Side-chain changes in a nanobody designed against a molybdopterin synthase sulfur carrier subunit

The target was a bacterial molybdopterin synthase sulfur carrier subunit.

Target sequence: MISESPVVTVHIPPPLRPYVDGHEEVTASGDTVGEVLVAVGHEYPAFCRKVLQADGSLLAGFAIYLGPTSVRRLEGLATPVEMEELVSIVPTGEAD

Starting nanobody, numbered sequentially along the chain: EVQLVESGGGLVQAGGSLRLSCVASGIDFPNAMLAWYRQPPGNERDWVATIFATIGPYADSVKGRFTVSRDNAKNTLYLQMNSLEPEDTATYYCWDSDNEIWGQGTLVTVSS

The predicted pose of the binder on its target:
Amino acid sequence: MISESPVVTVHIPPPLRPYVDGHEEVTASGDTVGEVLVAVGHEYPAFCRKVLQADGSLLAGFAIYLGPTSVRRLEGLATPVEMEELVSIVPTGEAD
Amino acid sequence: EVQLVESGGGLVQAGGSLRLSCVASGIDFPNAMLAWYRQPPGNERDWVATIFATIGPYADSVKGRFTVSRDNAKNTLYLQMNSLEPEDTATYYCWDSDNEIWGQGTLVTVSS
Repeated sequence: MISESPVVTVHIPPPLRPYVDGHEEVTASGDTVGEVLVAVGHEYPAFCRKVLQADGSLLAGFAIYLGPTSVRRLEGLATPVEMEELVSIVPTGEAD
Repeated sequence: EVQLVESGGGLVQAGGSLRLSCVASGIDFPNAMLAWYRQPPGNERDWVATIFATIGPYADSVKGRFTVSRDNAKNTLYLQMNSLEPEDTATYYCWDSDNEIWGQGTLVTVSS
């Protein structure tokens, strides 16, 4: 392919595993963190609704990390991803 | 009743542009997980792009040339296709992941 989206691993925290058939990790392709989350939701639509709101913002109660860095310190869901990086969804213990 | 109706297909020369529409009824459109697929003549359906809210990943073959968007007021999903190539020739379908429903398709032919 002339252009390619990175394939990344998404770590699924225990409260979200029921929405992805119990998997602890899934793989997905996308250019940004947000696209990666939507790509997971393409196969598992209920997952997307537990993580993203209809306006595209992150639902309260979860933080997203690209490797060791919270995306809040980067470009949020627009943060670019690179091949074989790890996108981690982490419960924050707040509202949910 | 859930219905998806594609339109906007036609004949276009290589390098040209075309915008497809998919009008949805019977779904909670703002919360819908929607996608575009295409089926080249004599081939299987290939994924093109998915959209939830304003976020959508794209297939590698169309990235940078195609853009998915939505108008929630019109319950309409769009696919803007630029820099079209003959290999983009296909019947284009919209798809609703939640209901697993396809539209009827709209044919796009790109001549060299």

All structures and outcomes described here were computed, and none was confirmed by experiment.

1. Met33Leu, in the binder's CDR1, was predicted to be helpful and became the incumbent. Leucine lay against target Gly41, His42 and Cys48, as methionine had. Elsewhere, binder Ile55 reached target Gly56, and binder Asp60 gained a hydrogen bond to target Ser5. The less flexible leucine may have filled the same helical patch at a smaller cost in freedom of movement.

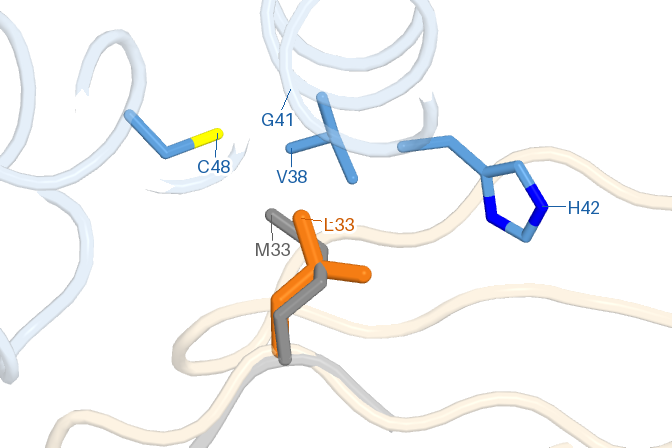
Met33Leu beside target Val38, Gly41, His42 and Cys48, with the old side chain gray, the new one orange and target residues blue. Only one of the repeated predictions is pictured each time, with dashes for its possible hydrogen bonds; the text follows the consensus of the predictions, so the two can differ.

2. Asn31Tyr + Pro57Ile scored above the incumbent, and both changes were carried forward. In CDR1, Tyr31 kept the backbone hydrogen bond to target Arg49 and added packing against Arg49 and Ala54. In CDR2, Ile57 covered target Glu35, Val38 and Ala39, as proline had. Target His42 gained contact with binder Trp47, lost contact with Tyr37 and no longer packed against Thr50. This variant alone could not divide the credit between the changes.

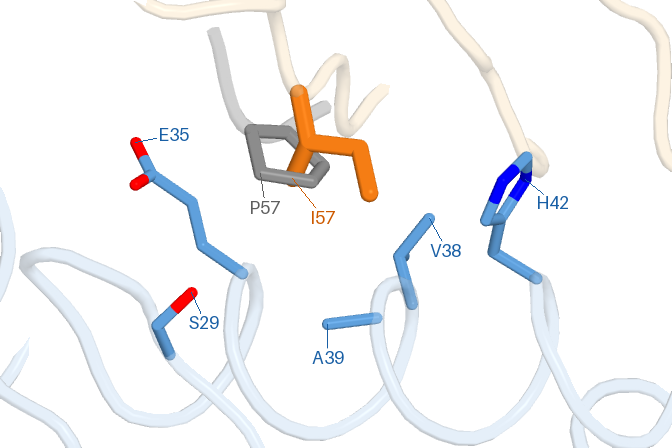
Pro57Ile with target Ser29, Glu35, Val38, Ala39 and His42.

3. Tyr31Arg + Asp98Met came out level in the prediction and was not adopted. Arg31 lost the backbone hydrogen bond and put a positive charge beside target Arg49. In CDR3, Met98 traded a salt bridge with Arg49 for packing against target Pro45, Ala46 and Arg49. A loss at one position may have offset a gain at the other, or both may have mattered little.

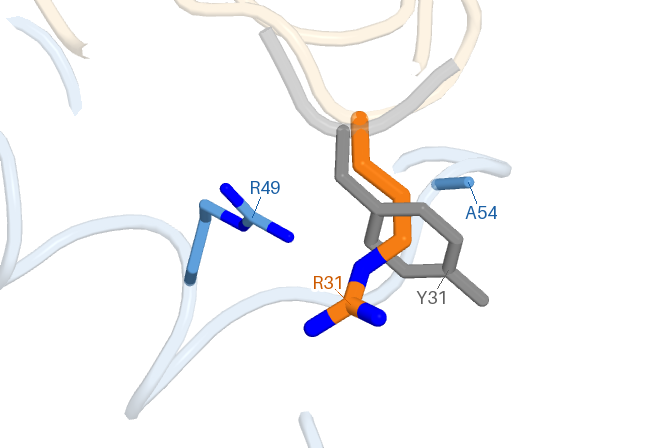
Tyr31Arg near target Arg49 and Ala54.

4. With Ile57Ser, predicted binding was much weaker. Isoleucine had spanned target Glu35, Val38 and Ala39, whereas serine reached only Val38, and binder Ile55 also lost Glu35. A new salt bridge from binder Lys63 to Glu35 did not make up the difference. A small polar side chain probably left too much of this helix face uncovered.

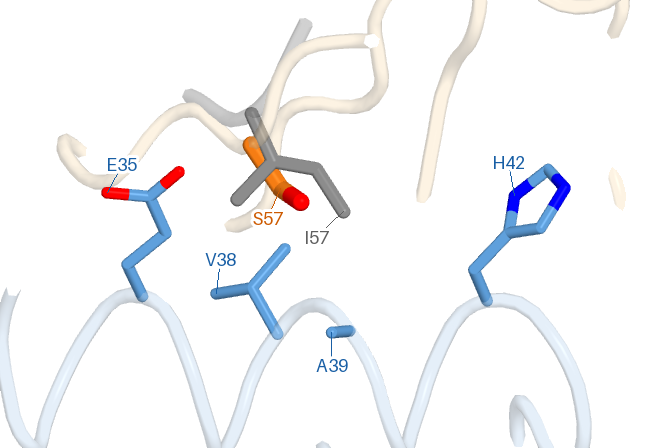
Ile57Ser facing target Glu35, Val38, Ala39 and His42.

5. Thr50Asn, in CDR2, scored far below the incumbent. Asparagine still hydrogen-bonded to target His42 and also packed against it, while binder Leu33 shifted from target Cys48 to Pro45. These contacts did not explain so large a loss.

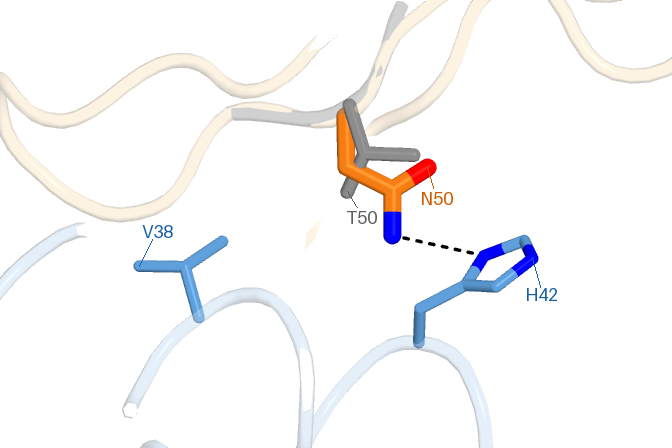
Thr50Asn with target Val38 and His42.

6. Leu33Gly + Ile57Asp came out far behind in the prediction. The binder could not be placed reliably, so no new contacts could be read. The variant removed the leucine side chain that had met target Gly41 and Cys48, and put a charge where isoleucine had covered Glu35, Val38 and Ala39. Losing both hydrophobic side chains was a plausible cause.

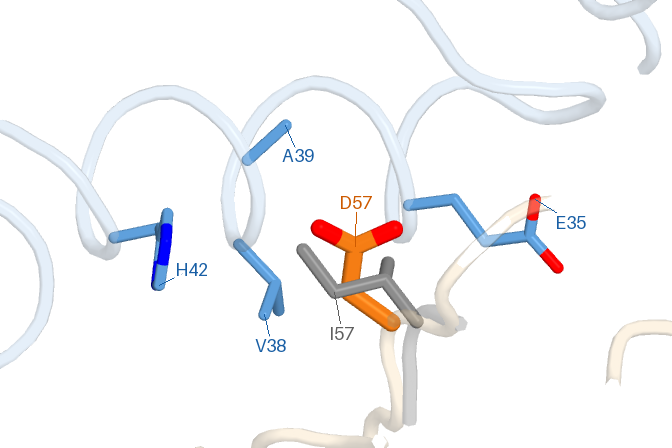
Ile57Asp with target Glu35, Val38, Ala39 and His42.

7. Leu33Met + Ile57Asp made the modelled interaction much weaker. Met33 retained target Gly41 and Cys48, but Asp57 touched only Val38, which binder Phe52 no longer reached. A carboxylate near the acidic target Glu35 was probably unfavorable. The return to methionine also undid an earlier gain, however, so the loss could not be assigned to aspartate alone.

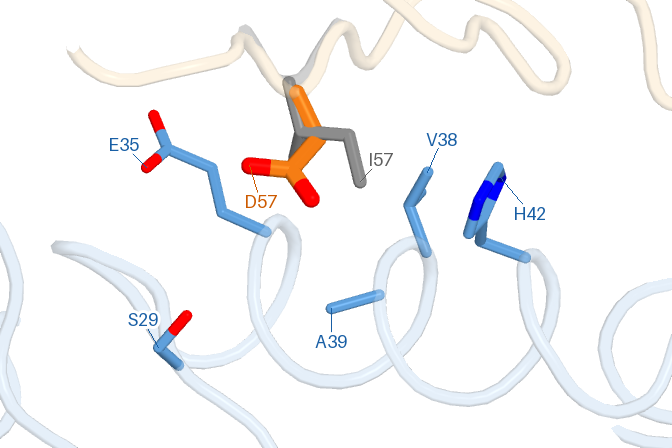
Ile57Asp beside target Ser29, Glu35, Val38, Ala39 and His42.

8. Gly56Asp, in the binder's CDR2, was predicted to be very harmful. Both residues only grazed target Glu35, and binder Ser97 lost its contact with target Pro45. Direct contacts explained little. Glycine may have allowed a backbone shape that positioned its neighbors, Ile55 and Ile57.

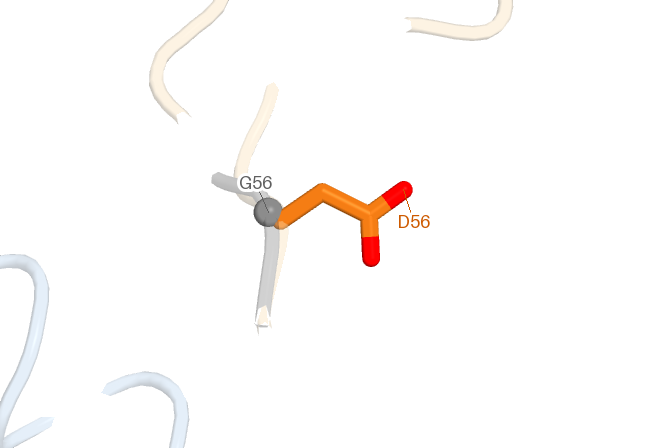
Binder Gly56Asp, with no target residue close enough to be drawn.

9. Tyr31Trp was predicted to be harmless but offered no advantage, so tyrosine stayed. Tryptophan lost the backbone hydrogen bond to target Arg49, still rested against Arg49 and Ala54, and extended to Gln53. The broader ring may have compensated for the missing bond.

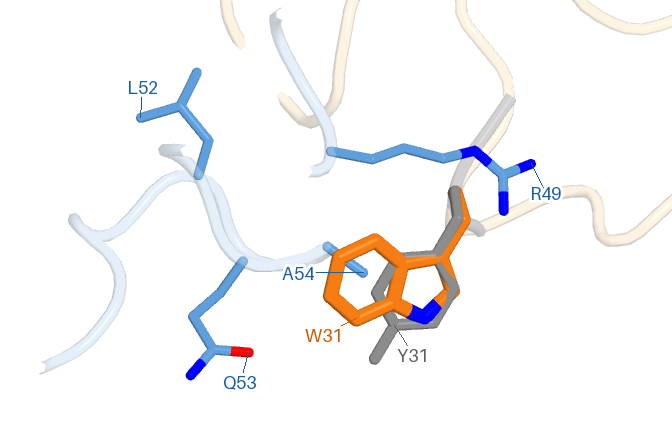
Tyr31Trp near target Arg49, Leu52, Gln53 and Ala54.

10. Ile57Val scored below the incumbent. Valine kept target Glu35 and Val38 but, being a carbon smaller, no longer reached Ala39. The loss was milder than with serine, consistent with a site that favored both nonpolar character and sufficient reach.

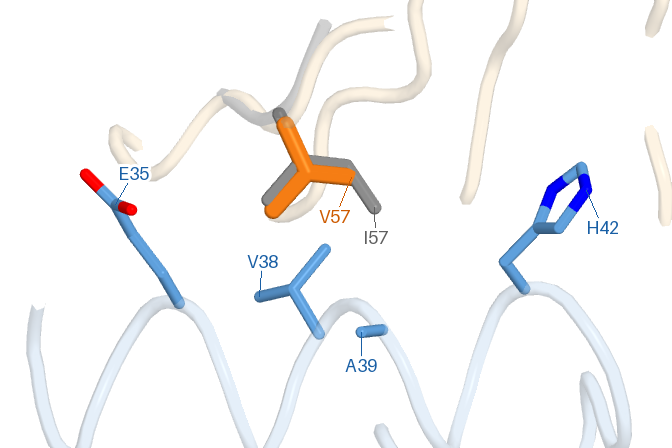
Ile57Val facing target Glu35, Val38, Ala39 and His42.

11. Thr54His, in CDR2, left predicted binding about the same and was not kept. Threonine had only brushed Asp55 and Gly56 in a target loop. Histidine hydrogen-bonded to the backbone of that aspartate and lay against the glycine. Such peripheral contacts may have been worth little more than the interactions with water they replaced.

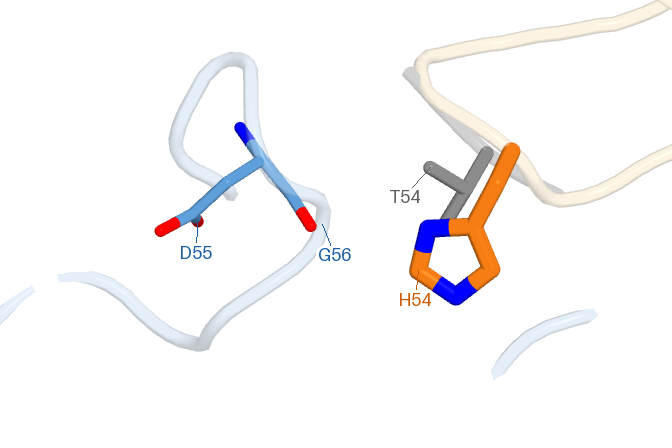
Thr54His beside target Asp55 and Gly56.

12. Asp98Ile made the modelled interaction stronger, and this variant became the incumbent. The salt bridge to target Arg49 gave way to packing against Pro45 and Arg49, and binder Leu33 moved from target Cys48 to Pro45. Covering the proline ring and the arginine's nonpolar stem may have been worth more than the charge pair. Methionine had made similar contacts in variant 3, where the accompanying Tyr31Arg could have masked a benefit.

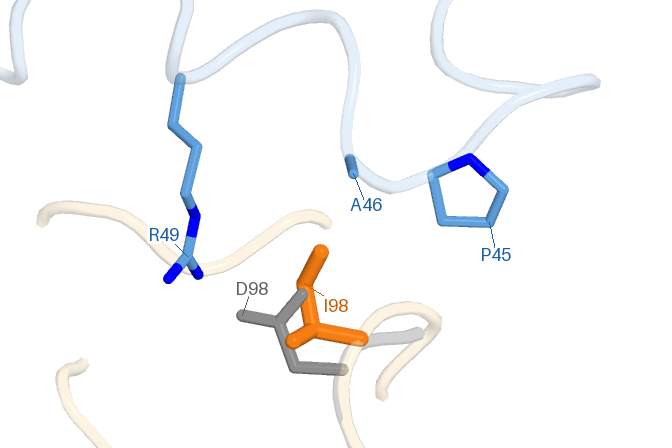
Asp98Ile with target Pro45, Ala46 and Arg49.

13. Ile55Val + Ser97Asn scored far below the new incumbent. In CDR2, Val55 retained the contacts with target Gly34, Glu35 and Val38. In CDR3, Asn97 exchanged packing against target Pro45 for a hydrogen bond to the backbone of His42. Looser packing by valine or reduced cover of Pro45 could have been responsible, but neither change was tried alone.

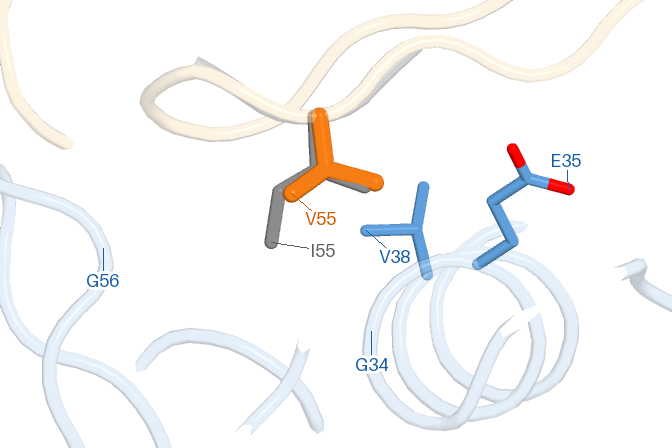
Ile55Val near target Gly34, Glu35, Val38 and Gly56.

14. Tyr31Phe scored about level with the incumbent, which was retained. Tyr31 by then lay against target Gln53 and Ala54 and kept its backbone hydrogen bond to Arg49, whereas phenylalanine touched only Ala54. Together with the tryptophan result, this suggested that neither the hydroxyl nor that bond was essential.

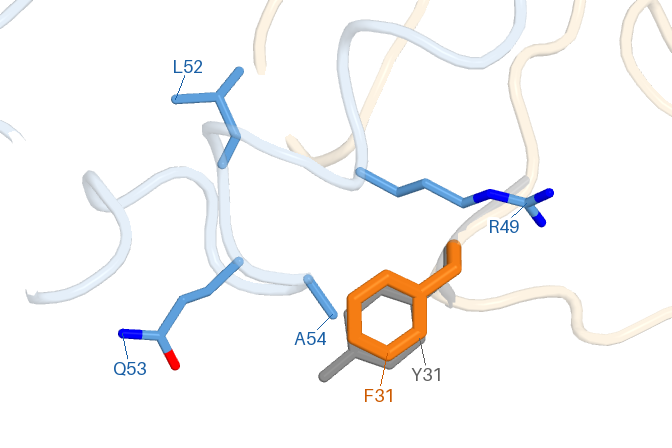
Tyr31Phe with target Arg49, Leu52, Gln53 and Ala54.

15. With Gly56Arg in the binder, predicted binding was much weaker. Arginine, like glycine, made only marginal contact with target Glu35, so the contacts gave no explanation. Because both an acidic and a basic replacement fared badly, a need for glycine's flexibility or small size seemed likelier than a charge effect.

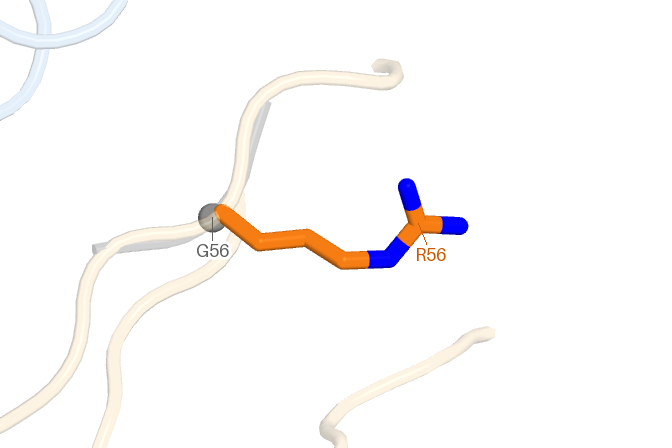
Binder Gly56Arg, with no target residue near enough to be shown.

16. Ile57Pro came out behind in the prediction. Proline met the same target residues, Glu35, Val38 and Ala39. Binder Ile98 lost target Arg49, while binder Leu33 and Thr50 gained packing against Cys48 and His42, respectively. This reversal isolated one change from variant 2 and supported a contribution from isoleucine itself. The contacts at position 57 did not show why, although proline's constrained backbone may have altered how the binder sat.

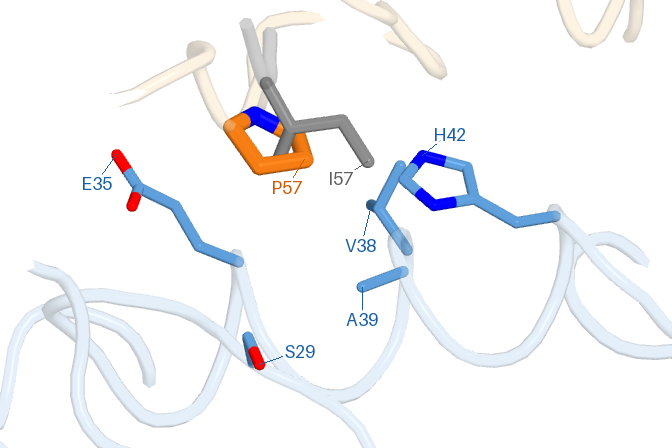
Ile57Pro beside target Ser29, Glu35, Val38, Ala39 and His42.

The best design was variant 12, which carried Asn31Tyr + Met33Leu + Pro57Ile + Asp98Ile. It scored far above the starting nanobody, and its interface was predicted with confidence.

Final sequence: EVQLVESGGGLVQAGGSLRLSCVASGIDFPYALLAWYRQPPGNERDWVATIFATIGIYADSVKGRFTVSRDNAKNTLYLQMNSLEPEDTATYYCWDSINEIWGQGTLVTVSS

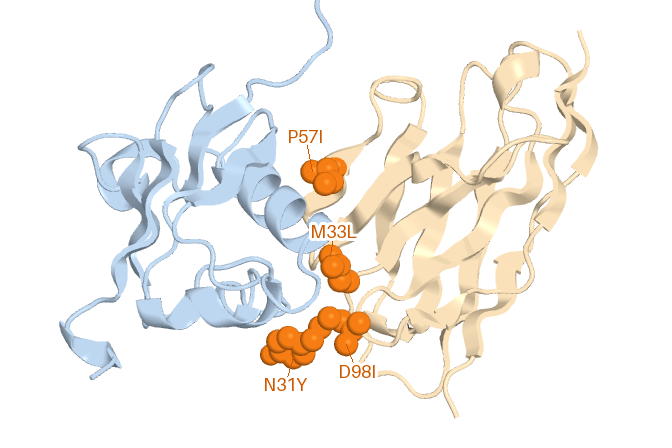
The final complex, with the target pale blue, the binder pale orange and the side chains that differ from the start as orange spheres.

Overall, the predictions favored nonpolar cover of the target's helical surface. Binder Ile55 and Ile57 together covered target Gly34, Glu35, Val38 and Ala39, and binder Phe52 lay against Val38, Cys48, Arg49 and Leu52. Isoleucine was the best residue tried at position 57. Around target Pro45, leucine was preferred to methionine at binder position 33, and isoleucine to a salt-bridging aspartate at 98. Target His42 was met by binder Trp47 and a hydrogen bond from Thr50. Trp47 and Phe52 were never varied, so their importance was inferred only from contacts. Binder position 31 accepted tyrosine, tryptophan or phenylalanine, and position 54 threonine or histidine.

The predictions disfavored a smaller, polar or proline side chain at binder position 57, a charged replacement for binder Gly56, asparagine at position 50, and the pairing Ile55Val + Ser97Asn. Added polar contacts did not reliably help, and predicted binding was strongest with well-fitting hydrophobic side chains and with Thr50 and Gly56 of the binder left in place.